Q: How does a small antibody domain hold a patch that is part grease, part positive charge and part bare backbone? The target here is a regulatory protein of the luxR family from Geodermatophilaceae, a family known for binding DNA. The binder is a nanobody.
Target sequence: MPSPPSTTPTAGVRPRSSLTGRDLEALRHLAAGRSTAAIAAAMSVSTNTVRTRIHRLQSKLDAPARDQVVPRARALGVL
Starting nanobody: QVQLQESGGGLVQAGGSLRLSCAASGRTSSLGTMGWFRQAPGKEREFVATILLSIGLSYYTDSVKGRFTISRDNAKNTVYLQMNSLKPDDTAVYYCAASRRFVLLLVKPEDYDYWGQGTQVTVSS
What does the chemistry ask for?

A: Three things at once. The target's Leu19, Leu24, Leu61, Leu76 and Val78 offer oily surface, which favours oily partners. Its Arg14 and Arg16 bring positive charge, which a binder should not meet with more of the same. Its Ser17, Ser18 and Leu19 lie in a strand whose backbone can pair with the binder's. The starting nanobody meets this patch mostly with its second and third binding loops, CDR2 and CDR3. Numbering runs straight along each chain as shown, not by an antibody scheme. Every structure and every verdict on binding below comes out of a computer model; none was measured at the bench.

Q: Begin with p.Tyr59His+p.Leu105Thr, in CDR2 and CDR3. Is this a favourable change for binding the target?

A: No, it is predicted to be unfavourable, and the starting design stays the running best. There, Tyr59 lies against the target's Leu24, and Leu105 against its Gly77 and Val78. The model settles on no reliable placement for the variant, so its new contacts can't be read. Both replacements are more polar than what they replace, which probably suits this oily area poorly, but the pair doesn't show which one matters more.

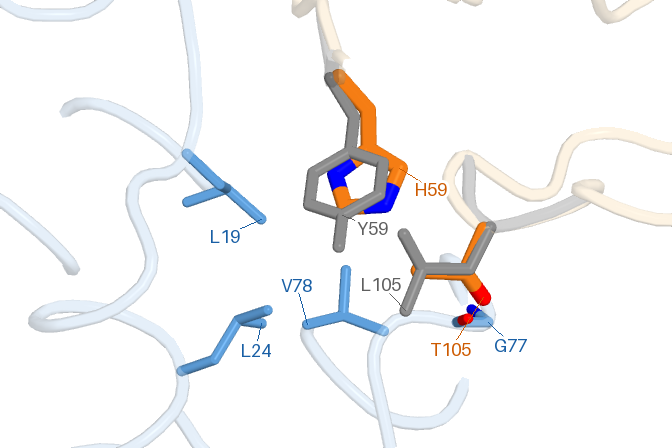
p.Tyr59His+p.Leu105Thr laid onto the earlier design's pose, with the old side chains gray, the new ones orange and the target's residues, including Leu19, Leu24, Gly77 and Val78, blue. These views use one predicted model apiece and draw its polar contacts as dashes; only those that persist from model to model count as bonds in the text.

Q: Is binding worse or better with p.Leu31Ile+p.Ile55Leu+p.Val107Arg, one change in each binding loop?

A: Neither; predicted binding is about unchanged, and the three are not carried forward. Positions 31 and 107 have no steady contact with the target before or after. Leu55, in CDR2, gains packing on the target's Leu76, and the binder's Tyr59 adds the target's Leu19. Meanwhile Phe102 in CDR3 lets go of Leu76. The gains and the loss may simply offset each other.

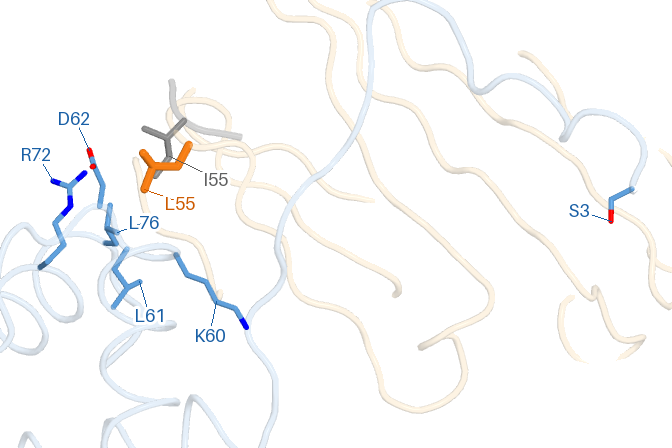
p.Ile55Leu beside the target's Lys60, Leu61, Asp62, Arg72 and Leu76.

Q: Rate p.Leu52Arg+p.Gly56Ala, both in CDR2, as a modification to the binder's binding.

A: Harmful, most likely, so the starting design remains the running best. Its Leu52 packs on the target's Leu76, while Gly56 only grazes Ser17. The variant's pose is too uncertain to read. A charged arginine is a poor stand-in for leucine against an oily neighbour, which may explain the result, though the alanine's share is unknown.

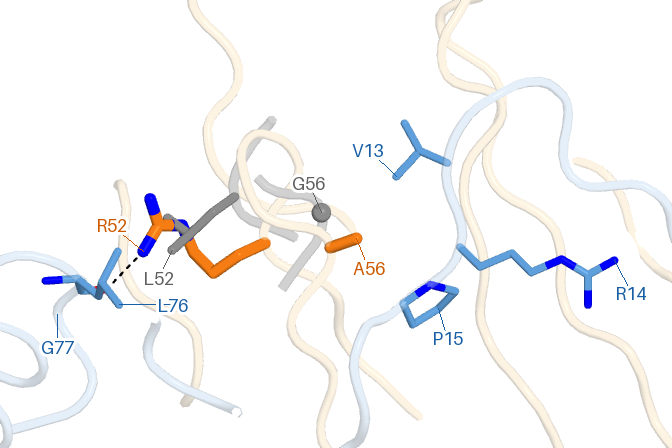
p.Leu52Arg+p.Gly56Ala near the target's Val13, Arg14, Pro15, Leu76 and Gly77.

Q: Next, p.Ile55Ser+p.Leu105Ile. Could you say whether that is favourable?

A: It is predicted to be unfavourable, and it is not kept. Ile55 has no steady contact in the running best, whereas Leu105 packs on the target's Gly77 and Val78. Isoleucine is as oily as leucine, so a loss of greasiness at 105 can't be the reason. The model gives no dependable pose for the variant, and the contacts leave the result unexplained.

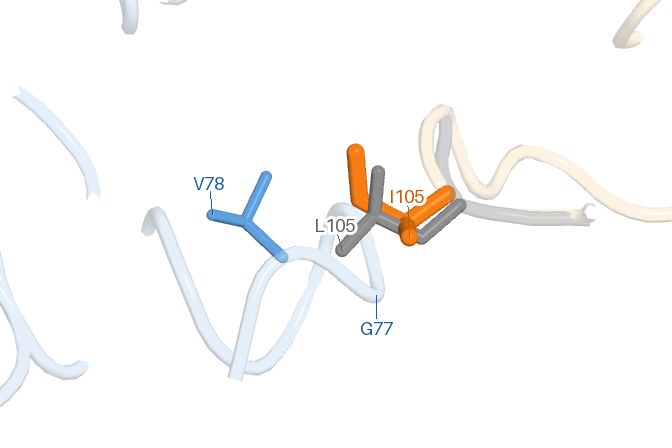
p.Leu105Ile laid onto the earlier design's pose, near the target's Gly77 and Val78.

Q: Does binding get worse or better with p.Gly56Tyr+p.Leu57Glu+p.Ser58Met, three neighbours in CDR2?

A: Worse, according to the model, and the running best stands. In it, Leu57 packs on the target's Leu19. Ser58 pairs backbone to backbone with Ser17 and Leu19, and its side chain also hydrogen-bonds to the backbone of Ser17. Where the new side chains settle is unclear. Glutamate gives up oily contact at 57 and methionine can't replace serine's side-chain hydrogen bond, so either could contribute; the trio doesn't separate them.

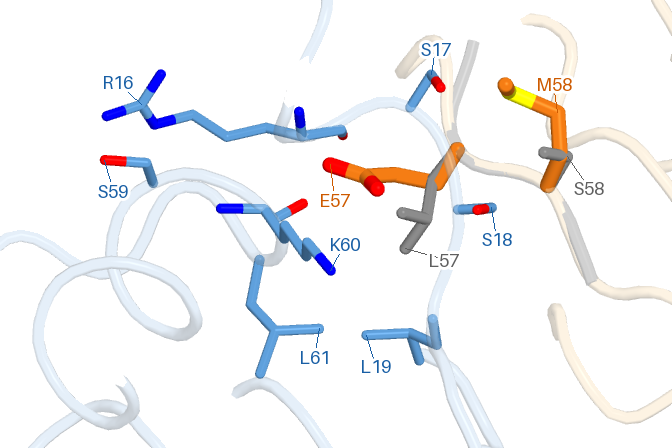
p.Leu57Glu+p.Ser58Met laid onto the earlier design's pose, near the target's Arg16, Ser17, Ser18 and Leu19.

Q: How would you rate p.Ser58Asn+p.Phe102Asn+p.Val103Leu?

A: Beneficial, most likely, and all three changes enter the running best. Asn58 keeps the backbone pairing with the target's Ser17 and Leu19; its side chain now hydrogen-bonds to the backbone of Ser18 and packs there too. Leu103 reaches Leu76 as well as Gly77, where valine packed on Gly77 alone. On the debit side, Asn102 only grazes Leu76, which Phe102 had packed on, and Leu57 loses Leu19. The larger oily side chain at 103 may help, but the credit belongs to the group.

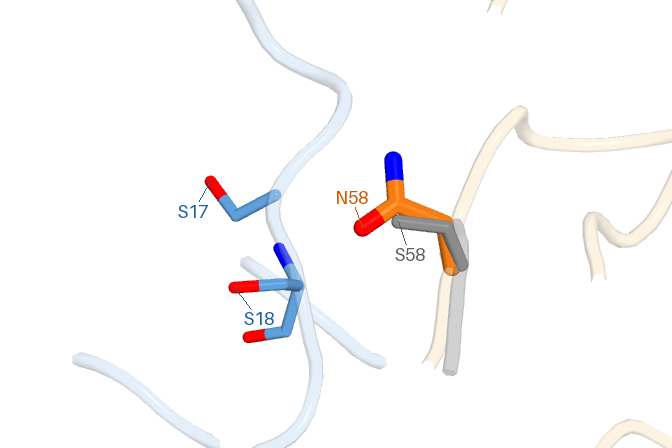
p.Ser58Asn near the target's Ser17 and Ser18.

Q: On that new running best, is p.Gly56Asn+p.Asn58Ile a favourable step?

A: Yes, predicted favourable, and both changes are carried forward. Where Gly56 barely met the target, Asn56 hydrogen-bonds through its side chain to the backbone of Arg14, packs on Arg16 and pairs backbone to backbone with Ser17. Ile58 gives up asparagine's side-chain hydrogen bond but keeps the backbone pairing and packs on Arg16 and Ser18. Nearby, the binder's Ile55 now packs on Arg14, and its framework Ser71 on Arg16. An uncharged polar group at 56 plausibly suits this stretch, though the two changes were only tested together.

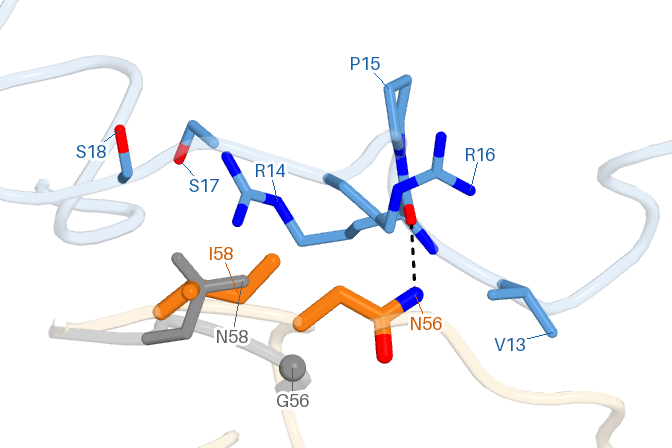
p.Gly56Asn+p.Asn58Ile near the target's Arg14, Pro15, Arg16, Ser17 and Ser18.

Q: Is binding worse or better with p.Tyr59Phe+p.Leu103Lys+p.Leu104Arg?

A: Much worse, the model predicts, and none of it is kept. In the running best, Leu103 packs on the target's Gly77. Leu104 packs on Leu19 and Val78 and shares a backbone pairing with Leu76. Tyr59 touches Leu19 and Leu24 only lightly. The variant has no trustworthy pose. Putting two positive charges into an oily stretch is the likeliest trouble, but the effect of phenylalanine isn't isolated.

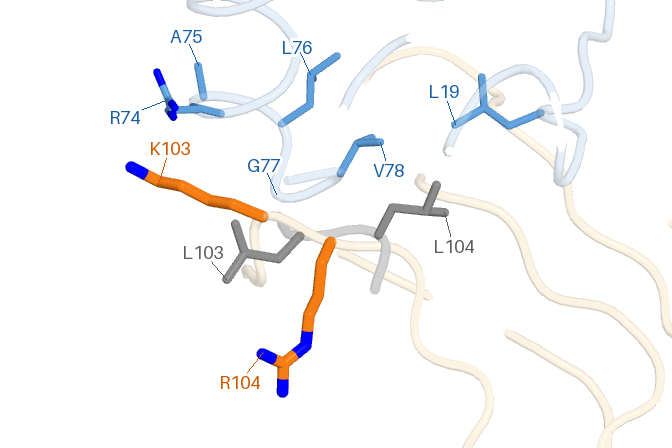
p.Leu103Lys+p.Leu104Arg near the target's Leu19, Arg74, Leu76, Gly77 and Val78.

Q: Rate p.Leu103Ile+p.Leu105Gln, again in CDR3.

A: Harmful, most likely, and by a wide margin; the running best is unchanged. Ile103 still packs on the target's Gly77. Gln105 trades leucine's packing on Val78 for a side-chain hydrogen bond to that residue's backbone. One reading is that the new hydrogen bond doesn't repay the lost oily contact, though the pair leaves room for a cost at 103.

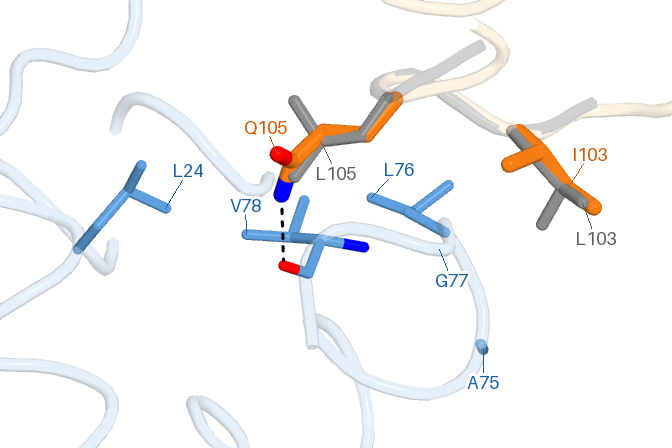
p.Leu103Ile+p.Leu105Gln near the target's Leu24, Leu76, Gly77 and Val78.

Q: Now a single change, p.Leu52Val. Is it favourable?

A: It is predicted to be unfavourable, so Leu52 stays. Leucine packs on the target's Leu76; valine, one carbon shorter, hardly reaches it. Ile55 picks up Leu76 and Ile58 picks up Ser17, but Leu103 loses Gly77. With only one change made, size at position 52 does seem to matter.

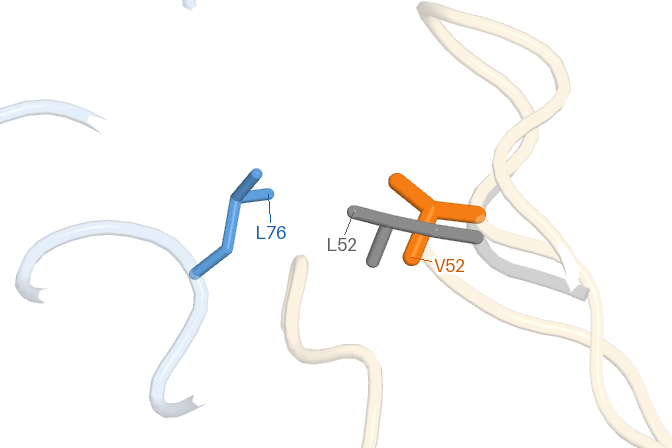
p.Leu52Val beside the target's Leu76.

Q: Worse or better with p.Ile58Met+p.Leu103Trp?

A: Worse, by prediction, and the running best holds. The new residues themselves keep their places: Met58 retains the backbone pairing and packs on the target's Arg16, Ser17 and Ser18, while Trp103 still packs on Gly77. The losses are next door. Asn56 gives up its packing on Arg16 and its backbone pairing with Ser17, and Ser71 also loses Arg16. Bulkier side chains may disturb these neighbours, but which of the two does so is open.

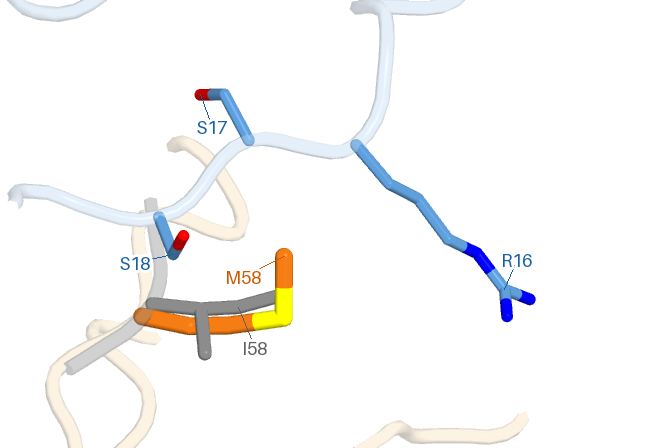
p.Ile58Met near the target's Arg16, Ser17 and Ser18.

Q: Rate p.Asn56Arg by itself.

A: Harmful, most likely, and severely so; Asn56 is kept. The asparagine's hydrogen bond to the backbone of Arg14, its packing on Arg16 and its backbone pairing with Ser17 all disappear. Ile55 also loses its packing on Arg14. The new arginine sits close to the target's Arg16, and repulsion between like charges is the natural inference.

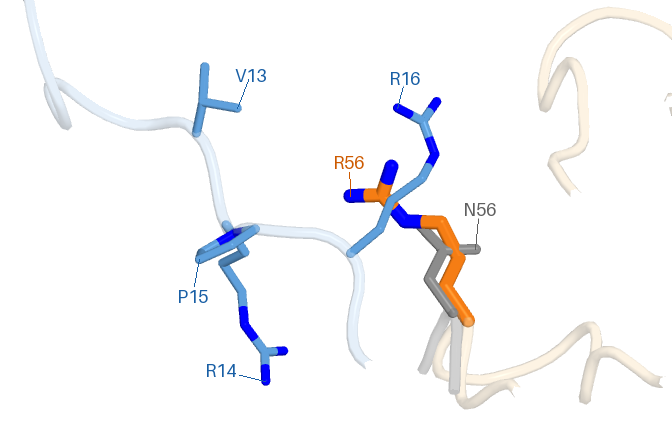
p.Asn56Arg near the target's Val13, Arg14, Pro15 and Arg16.

Q: Is p.Leu52Glu+p.Ile55Trp+p.Ile58Phe a favourable change?

A: No; it is predicted to be strongly unfavourable and is dropped. The running best has Leu52 on the target's Leu76, Ile55 packing on Arg14 and Leu61 with a hydrogen bond from its own backbone to Arg14, and Ile58 on Arg16 and Ser18. The variant can't be placed with confidence. A charged glutamate facing Leu76 is a plausible fault, but the two aromatic side chains may also cost something.

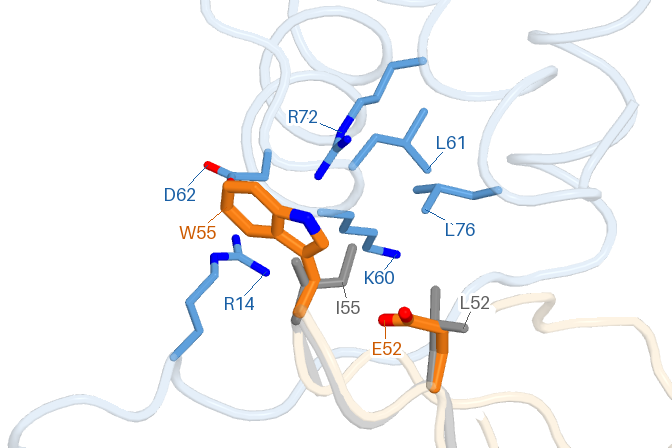
p.Leu52Glu+p.Ile55Trp laid onto the earlier design's pose, near the target's Arg14, Leu61, Asp62 and Leu76.

Q: And p.Ile58Trp+p.Leu103Asn: worse or better?

A: Far worse, in the model's estimate, and the running best stays put. Ile58 packs on the target's Arg16 and Ser18 while pairing with the strand, and Leu103 packs on Gly77. No clear pose emerges for the replacements. Tryptophan is much larger than isoleucine and asparagine is polar where leucine was oily; either could be at fault.

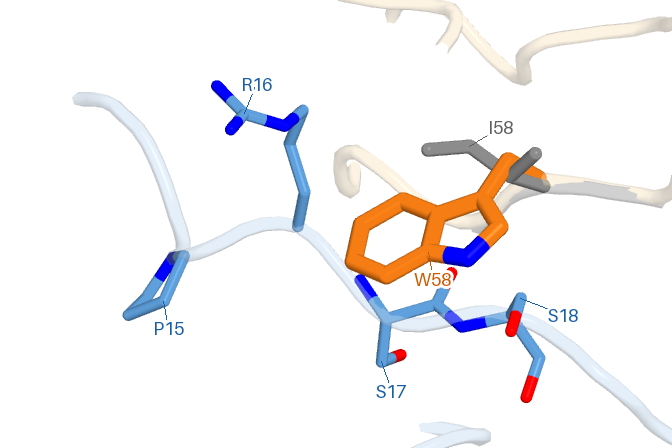
p.Ile58Trp laid onto the earlier design's pose, near the target's Pro15, Arg16, Ser17 and Ser18.

Q: Rate p.Ile55Leu, this time alone and on the current running best.

A: Beneficial, most likely, and it is carried forward. Ile55 packs on the target's Arg14 and Leu61; Leu55 packs on both and adds Asp62 and Leu76. The backbone hydrogen bond to Arg14 is no longer seen, while Leu57 gains Ser18. The wider oily contact probably outweighs that loss. The same change made no clear difference earlier, but it then came with two others on a different background.

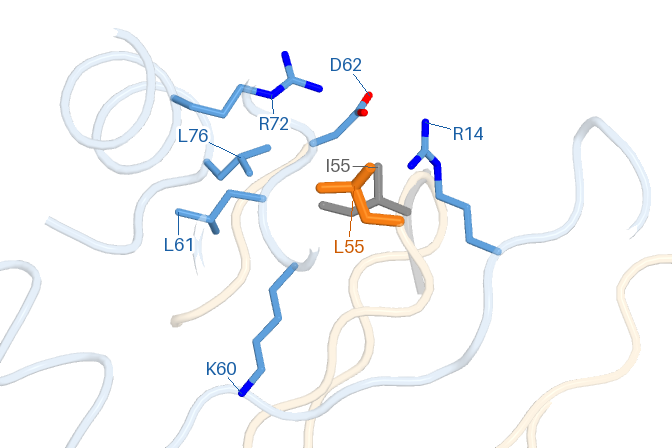
p.Ile55Leu near the target's Arg14, Leu61, Asp62 and Leu76.

Q: Would p.Ile58Lys be favourable here?

A: No, predicted strongly unfavourable, and Ile58 remains. Lys58 keeps the backbone pairing with the target's Ser17 and Leu19 and still packs on Ser18, but its contact with Arg16 is gone. Around it, Leu55 loses Arg14 and Leu76, and Asn56 loses its hydrogen bond to Arg14's backbone. Leu57 gaining Leu19 is little compensation. A positive charge added near the target's arginines is the likely cause.

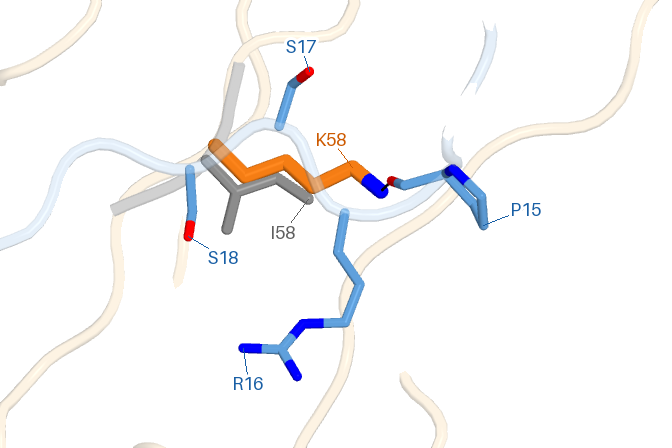
p.Ile58Lys near the target's Pro15, Arg16, Ser17 and Ser18.

Q: With p.Leu55His, is binding worse or better?

A: Much worse, as modelled, so Leu55 stays. His55 still packs on the target's Leu76 and makes a hydrogen bond from its backbone to Arg14, but packing on Arg14, Leu61 and Asp62 is lost. Leu57 swaps Ser18 for Leu19, and Leu105 gains a backbone pairing with Gly77. Histidine is more polar than leucine, and the added hydrogen bonds apparently don't make up for the lost packing.

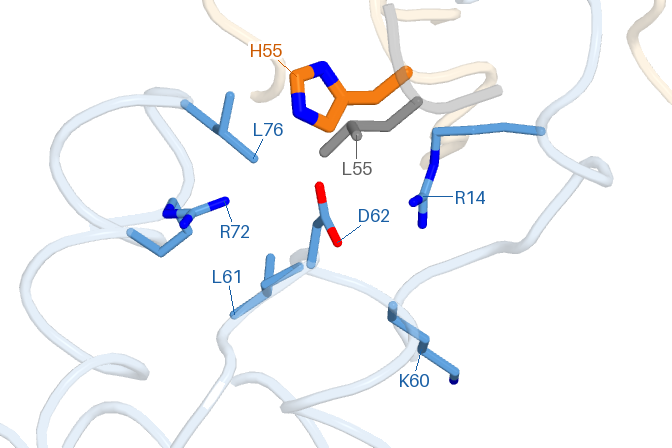
p.Leu55His near the target's Arg14, Leu61, Asp62 and Leu76.

Q: Rate p.Asn56Gly+p.Ile58Thr+p.Lys108Ser.

A: Harmful, most likely, and heavily; the running best is untouched. Lys108 has no steady contact to lose. Asn56 and Ile58, by contrast, both hold the target's Arg16 and pair with its strand, and Asn56 also bonds to Arg14's backbone. The variant's own contacts can't be read reliably. Glycine has no side chain to do asparagine's work, and threonine is less oily than isoleucine, so a shared loss is plausible.

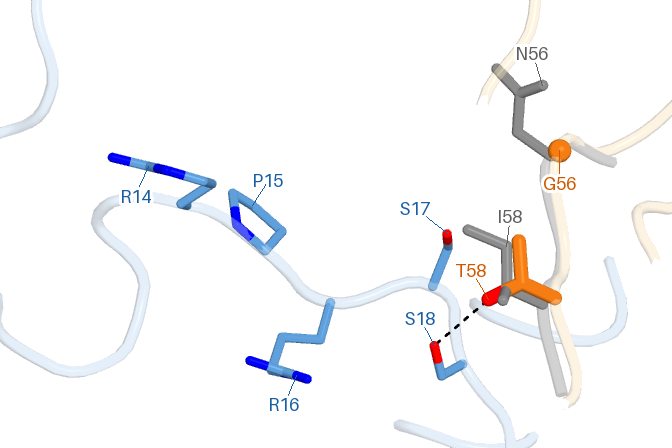
p.Asn56Gly+p.Ile58Thr near the target's Arg14, Arg16, Ser17 and Ser18.

Q: Then p.Ser54Arg, at the edge of CDR2. Favourable?

A: Neutral: the prediction is about the same binding, and the change is not adopted. Ser54 only brushes the target's Arg14. Arg54 brushes Arg14, Asp62 and Leu76, while Leu103 loses its packing on Gly77. Light touches like these may be too weak to shift the balance.

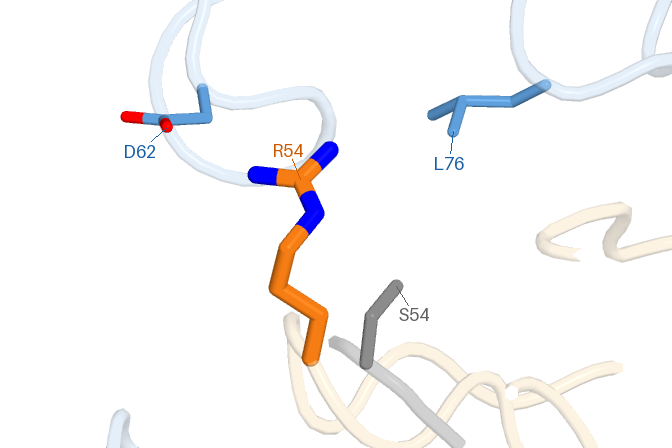
p.Ser54Arg near the target's Asp62 and Leu76.

Q: So which design ends up as the overall best?

A: The one carrying p.Ile55Leu, p.Gly56Asn, p.Ser58Ile, p.Phe102Asn and p.Val103Leu relative to the start. It is predicted to bind far better than the starting nanobody, and its modelled interface is a confident one. Whether it binds in reality is unknown.
Final nanobody: QVQLQESGGGLVQAGGSLRLSCAASGRTSSLGTMGWFRQAPGKEREFVATILLSLNLIYYTDSVKGRFTISRDNAKNTVYLQMNSLKPDDTAVYYCAASRRNLLLLVKPEDYDYWGQGTQVTVSS

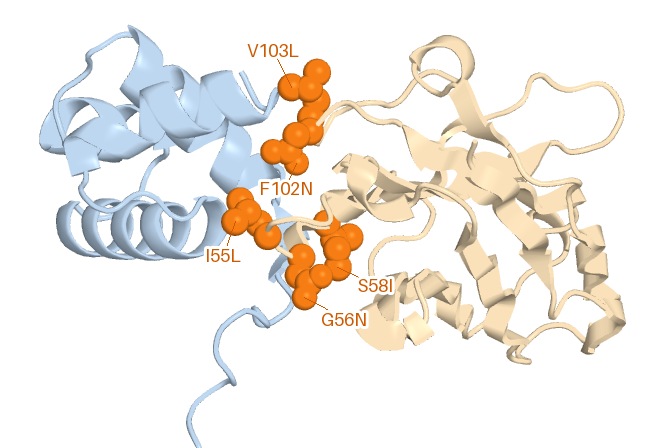
The whole final complex, with the target pale blue, the binder pale orange and the side chains that differ from the start shown as orange spheres.

Q: What, then, does this target want from a binder?

A: The predictions favor oily side chains of the right size over the target's oily patch. Position 52 wants leucine: valine alone is worse, and the groups containing arginine or glutamate there also fall behind. Position 55 wants leucine too, with isoleucine workable and histidine clearly poor. In CDR3, leucines at 103, 104 and 105 cover the target's Leu76, Gly77 and Val78, and every group that replaces one of them in the later designs loses. Those tests were all combined, so the cost at each position is uncertain.

Beside the target's arginines, the needs differ. Position 56 favors asparagine, neutral and able to hydrogen-bond to Arg14's backbone; arginine there is strongly disfavored. Position 58 favors isoleucine, which packs on Arg16 and Ser18 while its backbone pairs with the strand. Lysine keeps that pairing and still fails, so backbone contact alone is not enough. Larger side chains at 58 did badly too, though always in company.

What to avoid, then, is positive charge near Arg14 and Arg16, and polar or charged replacements where leucine meets oil. Position 54, at the rim, tolerates arginine but gains nothing from it. And new contacts deserve caution: several losing variants gained some, so what a change gives up counts as much as what it adds.